# Editing a nanobody against the Clostridial protease Prp

The target was the ribosomal processing cysteine protease Prp from Clostridia.

Target sequence: MIKISIKKNANGAYRGFRVFGHAGFDDYGRDIVCASVSVLVINTINSIEHFTKDSFDLVSDEDQGLIELNFKNNLISDKTTLLLDSLVLGLQGIEENYENEYIKLILEEV

Starting nanobody, numbered sequentially along the chain: EVQLVESGGGLVQAGGSLRLSCVASGITIETAFMAWYRQPPGNERDWVATIYQRFTFRADSVKGRFTVSRDNAKNTLYLQMNSLEPEDTATYYCWDIFNGIWGQGTLVTVSS

This is the structural model for those sequences.
Amino acid sequence: MIKISIKKNANGAYRGFRVFGHAGFDDYGRDIVCASVSVLVINTINSIEHFTKDSFDLVSDEDQGLIELNFKNNLISDKTTLLLDSLVLGLQGIEENYENEYIKLILEEV
Amino acid sequence: EVQLVESGGGLVQAGGSLRLSCVASGITIETAFMAWYRQPPGNERDWVATIYQRFTFRADSVKGRFTVSRDNAKNTLYLQMNSLEPEDTATYYCWDIFNGIWGQGTLVTVSS
Repeated sequence: MIKISIKKNANGAYRGFRVFGHAGFDDYGRDIVCASVSVLVINTINSIEHFTKDSFDLVSDEDQGLIELNFKNNLISDKTTLLLDSLVLGLQGIEENYENEYIKLILEEV
Repeated sequence: EVQLVESGGGLVQAGGSLRLSCVASGITIETAFMAWYRQPPGNERDWVATIYQRFTFRADSVKGRFTVSRDNAKNTLYLQMNSLEPEDTATYYCWDIFNGIWGQGTLVTVSS
């Protein structure tokens, strides 16, 4: 199970996200879902770095399967908002097709 | 054509260290979604570690002992194995998830 928490403030602006979960590829079907989630998350991080000037802290822990991104500034760019909307869209599609057995998407107010 | 060739296996005493290599051709390791698996004698393959770009993940069973890495200039994936235990005895494989390609494996035997 990969748990993705999308962090928004009271105004609905993105503040970051946390990806946490077992990265065990113990059967072939789970490997593809885990890889798909990982590519979406990592491509979003890379895209924010490449296409925007928004500052963030990035923490990872290879033993816990943790990737956590937190924006440093209160205001984020429209480009970053679009990229995170795109991430959520893709993750919702994966979650819908696999009935929450492999992935759970959570909205968290911070 | 994609090929993966593992090497560096051998006989090692418990508590020892070993470094495995996986040389790739036909793909670019820098952007590949790569993993290490192992198959203990008479058992199924178990996941060991995964690397994609700057992020790595590893199984609880090897926590604190194994490290996956790569050398993009040599197009080579590595598995550094420290504090080896007899239960680490297995054939070790590198795996390319996107192409669905396994290497031929390299045998690691850990004696007590």

All structures and binding outcomes here came from computation, and none was measured by experiment.

## Step 1: Trp95→Arg

Under Trp95→Arg in CDR3, predicted affinity for the target went up. The tryptophan had rested against Tyr28 in a target loop, whereas the arginine formed a salt bridge with the target's helical Asp31. Pairing opposite charges plausibly repaid the lost aromatic contact. The variant became the parent sequence, on which the next edit was made.

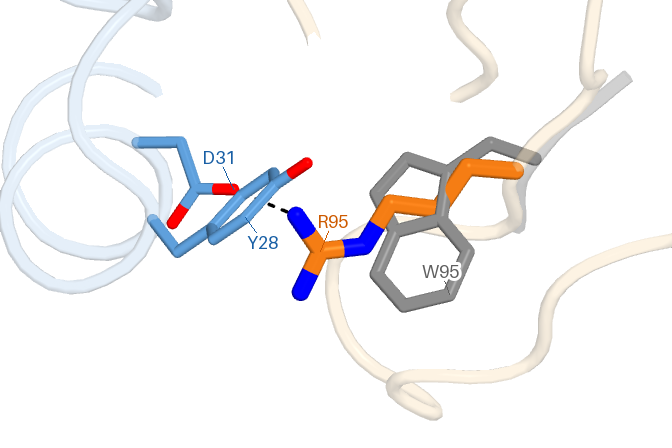
Trp95→Arg beside Tyr28 and Asp31, with the old side chain gray, the new one orange and target residues blue. The close-ups each come from a single predicted structure, whose polar contacts are dashed; some don't hold up in repeat predictions, and the text doesn't count them.

## Step 2: Arg54→Tyr

Modelled affinity after Arg54→Tyr in CDR2 stood below that of the parent sequence. Arginine had made a hydrogen bond to the target's Asn46 and a salt bridge to its Glu49. Tyrosine preserved the hydrogen bond but had no positive charge for the glutamate, which probably explained the drop. Arg54 stayed.

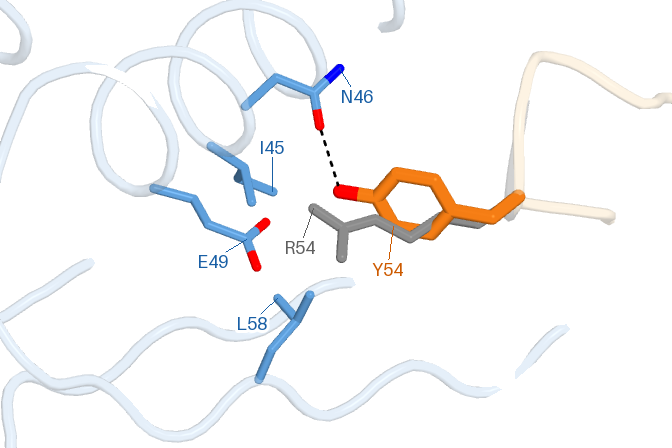
Arg54→Tyr with target residues Ile45, Asn46, Glu49 and Leu58.

## Step 3: Phe33→Gln

The Phe33→Gln variant, edited in CDR1, looked in prediction like a worse binder than the parent sequence. Phenylalanine had covered the target's Phe25, Ala35, Ser38 and Val39. Glutamine reached only Ala35, hydrogen-bonding to its backbone, and the binder's Thr50 and Ile97 also lost touch with Phe25. A polar amide seemed a poor substitute on this largely nonpolar patch, and Phe33 was retained.

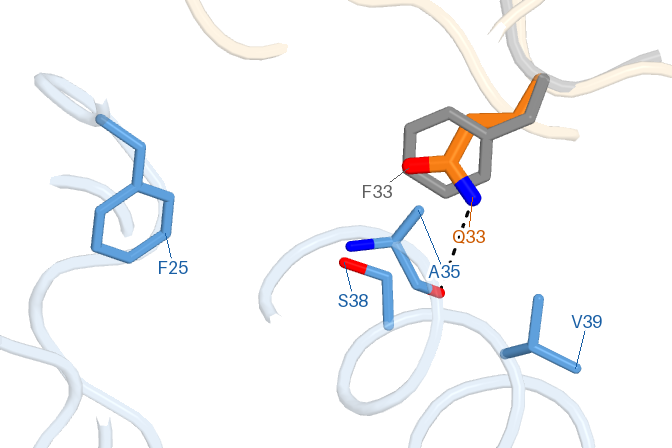
Phe33→Gln with target residues Phe25, Ala35, Ser38 and Val39.

## Step 4: Phe57→Trp

Against the parent sequence, Phe57→Trp in CDR2 likely won on predicted binding. Phenylalanine had touched the target's His22, Gly65 and Ile67. Tryptophan kept His22 and exchanged the strand residues for Phe25, Ser38 and Ile42. Its larger ring may have filled the space between target loop and helix more completely. The edit was carried forward.

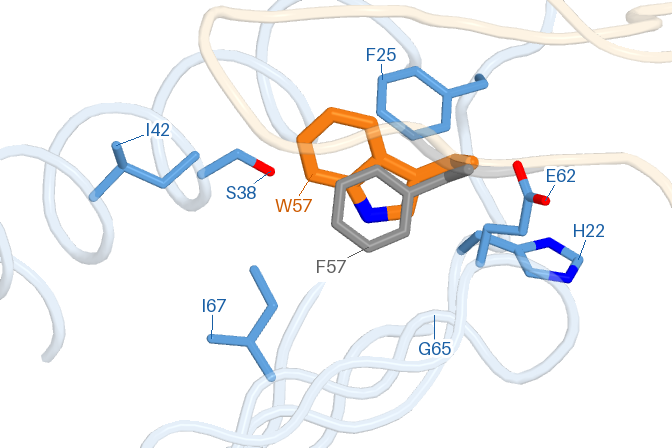
Phe57→Trp with target residues including His22, Phe25, Ser38, Ile42 and Ile67.

## Step 5: Phe55→Ile

Under Phe55→Ile in CDR2, computed affinity fell sharply. The phenylalanine had lain against the target's helical Ile42 and its strand residues Ser60 and Ile67. The variant could not be placed reliably, so its contacts were unknown. Perhaps a shorter, branched side chain could not span that gap. Phe55 remained.

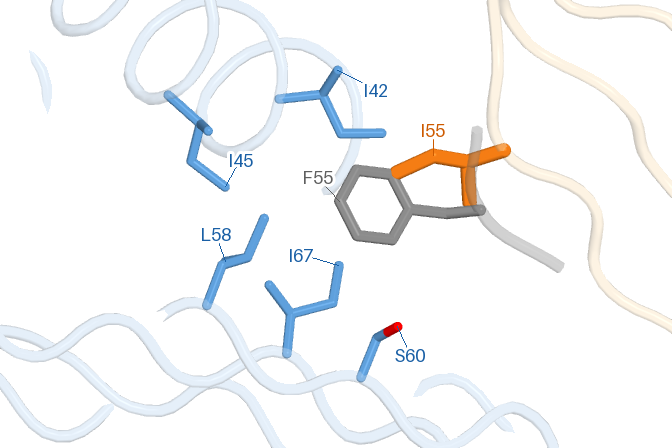
Phe55→Ile with target residues Ile42, Ile45, Leu58, Ser60 and Ile67.

## Step 6: Gln53→Tyr

Predicted affinity after Gln53→Tyr in CDR2 stood below that of the parent sequence. Glutamine had hydrogen-bonded to the target's Asn46. Tyrosine leaned on the target's Ile42 instead, and the neighboring binder residue Arg54 also lost its bond to Asn46. The added nonpolar contact apparently did not make up for leaving the asparagine without these partners. The edit was dropped.

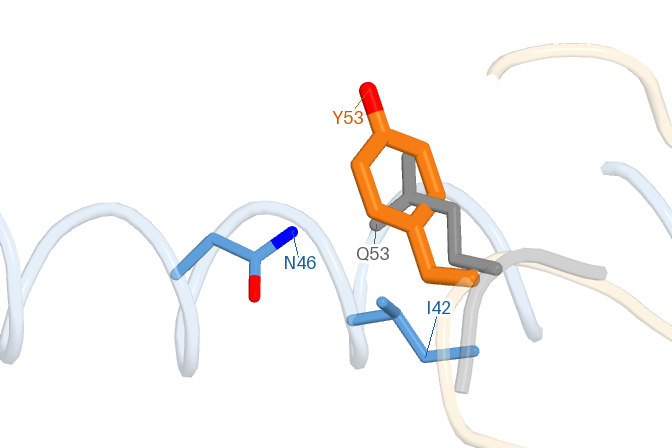
Gln53→Tyr with target residues Ile42 and Asn46.

## Step 7: Tyr52→Glu

The Tyr52→Glu variant, another CDR2 change, was modelled as a much worse binder than the parent sequence. Tyrosine had covered the target's Val39 and Ile42. Glutamate left them and hydrogen-bonded to the target's His22 and Ser38. Other contacts shifted too, and the binder's Gln53 lost its bond to Asn46. Replacing a ring with a charge beside hydrophobic residues was probably costly despite the new bonds. Tyr52 was kept.

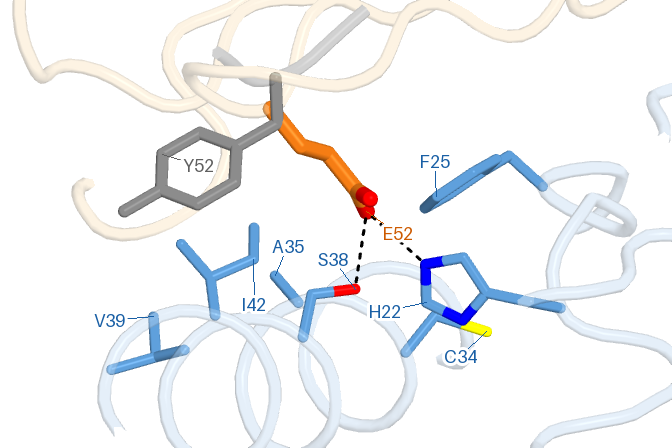
Tyr52→Glu with target residues including His22, Ser38, Val39 and Ile42.

## Step 8: Trp57→Pro

Against the parent sequence, Trp57→Pro likely lost on predicted binding, and by a wide margin. The tryptophan had contacted the target's His22, Phe25, Ser38 and Ile42, but no trustworthy binding arrangement emerged for the proline variant. Proline removes the aromatic surface and constrains the backbone, and either effect could have mattered. Trp57 stayed.

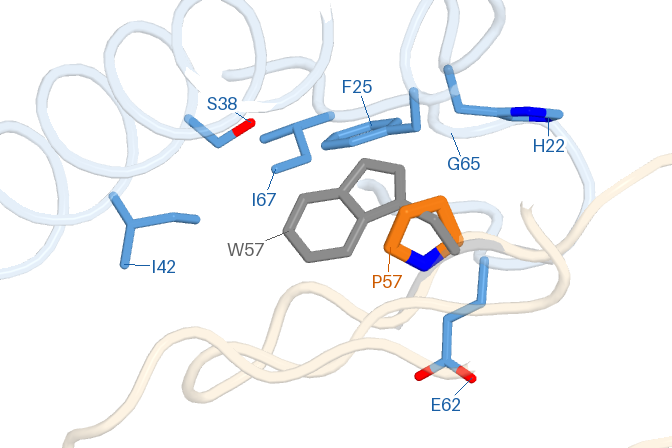
Trp57→Pro with target residues including His22, Phe25, Ser38 and Ile42.

## Step 9: Thr50→Arg

Under Thr50→Arg in CDR2, expected affinity went down. Threonine had sat against the target's Phe25, while arginine reached Asp31 to form a salt bridge. The binder's Phe33 and Trp57 lost contact with Phe25, and its Tyr37 lost a hydrogen bond to that residue's backbone. The long side chain seemed to disrupt more than it added, especially as binder Arg95 already paired with Asp31. The edit was discarded.

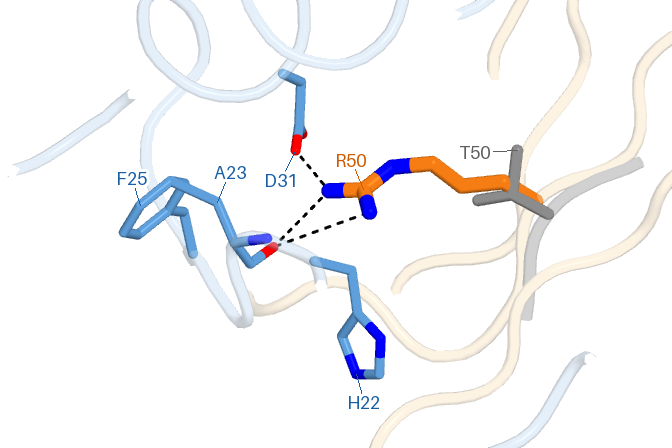
Thr50→Arg with target residues His22, Ala23, Phe25 and Asp31.

## Step 10: Arg54→Gln

Computed affinity after Arg54→Gln stood far below that of the parent sequence. Glutamine, like the tyrosine of step 2, lacked the charge that had paired arginine with the target's Glu49. No dependable model of the complex was obtained, so contacts could not explain why this loss was larger. Arg54 was again retained.

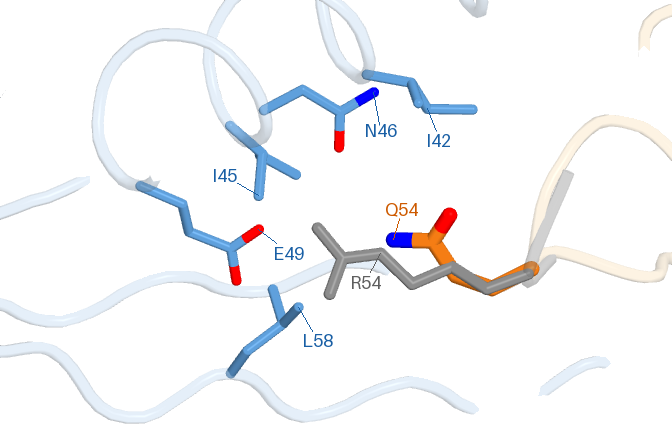
Arg54→Gln, laid onto the parent sequence's pose, with target residues including Asn46 and Glu49.

## Step 11: Phe33→Tyr

The Phe33→Tyr variant looked computationally like a worse binder than the parent sequence. Tyrosine maintained contact with the target's Ala35, Ser38 and Val39 and added a hydrogen bond to Ser38. However, both it and the binder's Ile97 parted from the target's Phe25. Even an extra hydroxyl appeared to upset the fit, so Phe33 remained.

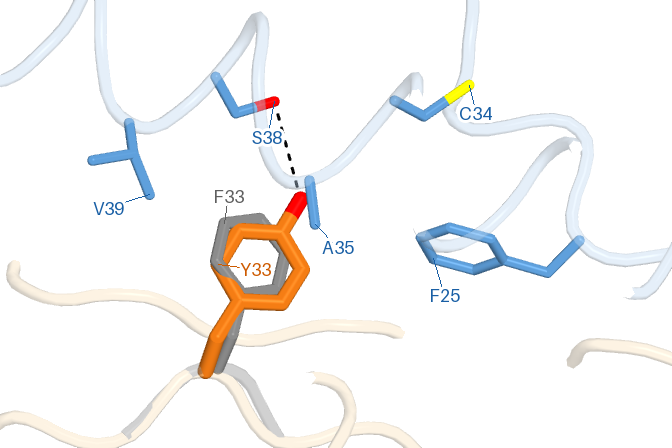
Phe33→Tyr with target residues including Phe25, Ala35, Ser38 and Val39.

## Step 12: Gln53→Leu

Against the parent sequence, Gln53→Leu likely lost on modelled binding. Leucine could not reproduce glutamine's hydrogen bond to the target's Asn46, and it only grazed that residue and Ile42. Together with step 6, this suggested that the bond was worth more here than nonpolar bulk. The edit was not kept.

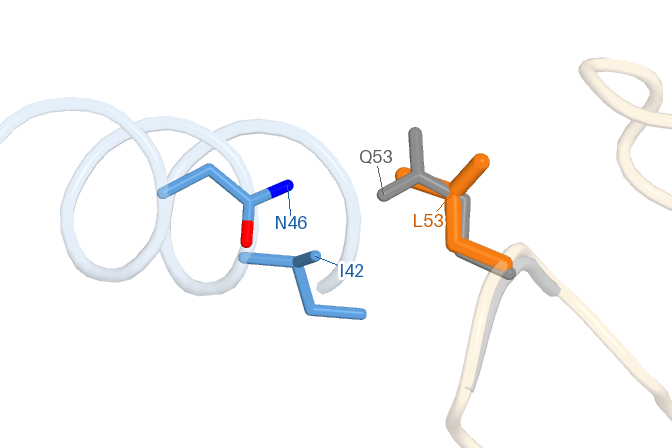
Gln53→Leu with target residues Ile42 and Asn46.

## Step 13: Arg58→Tyr

Under Arg58→Tyr in CDR2, predicted affinity declined. Arginine had formed salt bridges with Glu62 and Asp63 in a target loop, along with a backbone-to-backbone hydrogen bond to Glu62. Tyrosine merely rested against Glu62. The binder's Lys63 gained a bond to the backbone of Asp63, but this acidic loop still seemed to prefer a positive charge at binder position 58. Arg58 stayed.

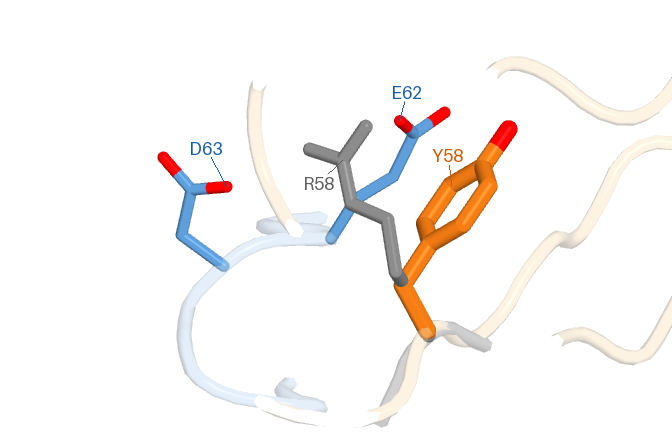
Arg58→Tyr with target residues Glu62 and Asp63.

## Step 14: Arg95→Trp

Modelled affinity after Arg95→Trp stood about level with that of the parent sequence. This reversed step 1, now with Trp57 present in the binder. The salt bridge disappeared, but tryptophan returned to the target's Tyr28 and this time also hydrogen-bonded to Asp31. Engaging that aspartate may therefore have mattered more than the charge itself. With no clear gain, Arg95 was kept.

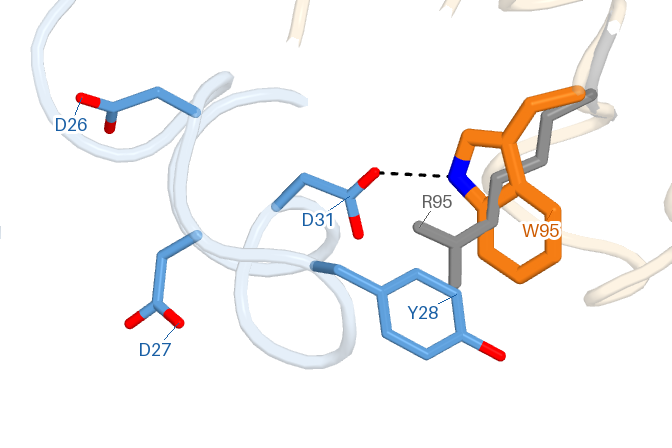
Arg95→Trp with target residues Asp26, Asp27, Tyr28 and Asp31.

## Step 15: Phe33→Ile

The Phe33→Ile variant was predicted to be a worse binder than the parent sequence. Isoleucine held on to the target's Phe25 and Ala35 but missed Ser38 and Val39. Hydrophobicity alone seemed insufficient, since only phenylalanine, of the residues tried here, covered the whole patch. It stayed in place.

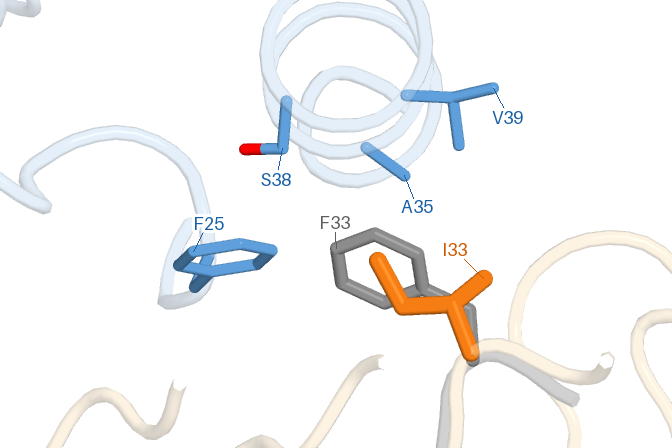
Phe33→Ile with target residues Phe25, Ala35, Ser38 and Val39.

## Step 16: Gln53→Asp

Against the parent sequence, Gln53→Asp likely won on computed binding. Aspartate preserved the hydrogen bond to the target's Asn46 and also settled against Ile42. Tyrosine and leucine had both forfeited that bond, so the advantage plausibly came from keeping it while fitting closer to the helix. The edit entered the parent sequence.

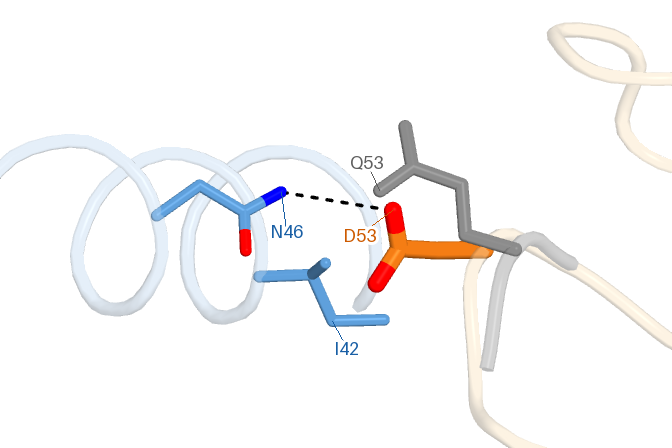
Gln53→Asp with target residues Ile42 and Asn46.

## Step 17: Ile97→Pro

Under Ile97→Pro in CDR3, predicted affinity dropped steeply. Isoleucine had nestled against the target's Phe25, Asp31 and Ile32, whereas proline only brushed Asp31. The adjacent binder residue Phe98 also lost contact with the target's Ser36. Proline probably both removed useful nonpolar surface and altered the loop's shape. Ile97 was retained.

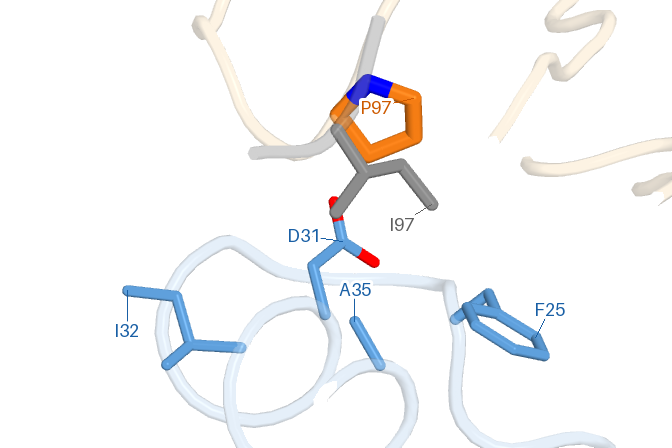
Ile97→Pro with target residues Phe25, Asp31, Ile32 and Ala35.

## The resulting design

The best design overall came from step 16 and carried Gln53→Asp/Phe57→Trp/Trp95→Arg. It was predicted to bind far better than the starting nanobody, and its interface was modelled with confidence.

Final sequence: EVQLVESGGGLVQAGGSLRLSCVASGITIETAFMAWYRQPPGNERDWVATIYDRFTWRADSVKGRFTVSRDNAKNTLYLQMNSLEPEDTATYYCRDIFNGIWGQGTLVTVSS

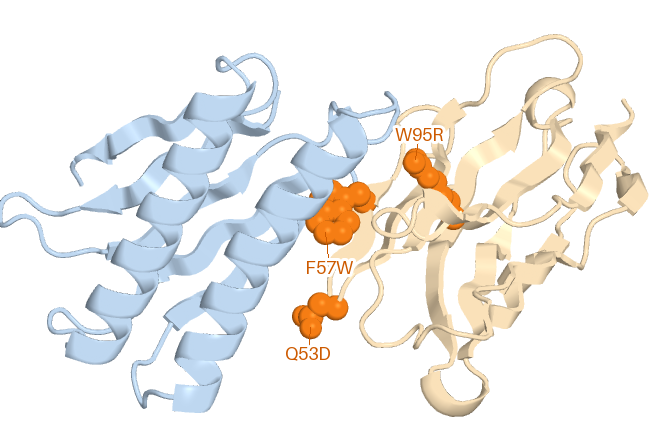
The final complex, with the target pale blue, the binder pale orange and the side chains that differ from the start as orange spheres.

## What the target wanted from a binder

The predictions favored a nonpolar, largely aromatic center. The binder's Phe33, Thr50, Trp57 and Ile97 gathered around the target's Phe25, Tyr52 covered the target's Val39 and Ile42, and Phe55 spanned helix and strands. Shape appeared to matter as well: phenylalanine fared best at binder positions 33 and 55, and tryptophan at 57.

Around that center, they favored matched polar partners. These were binder Arg54 for the target's Asn46 and Glu49, Arg58 for its Glu62 and Asp63, and a short hydrogen-bonding residue, Asp53, for its Asn46. At binder position 95, arginine and tryptophan served about equally in the Trp57 background, where both engaged the target's Asp31.

The predictions disfavored removing the charge at binder position 54 or 58, introducing one at 50 or 52, shrinking the ring positions, and placing proline at 57 or 97. New hydrogen bonds or salt bridges did not pay when they came at the expense of packing around the target's Phe25, Val39 and Ile42.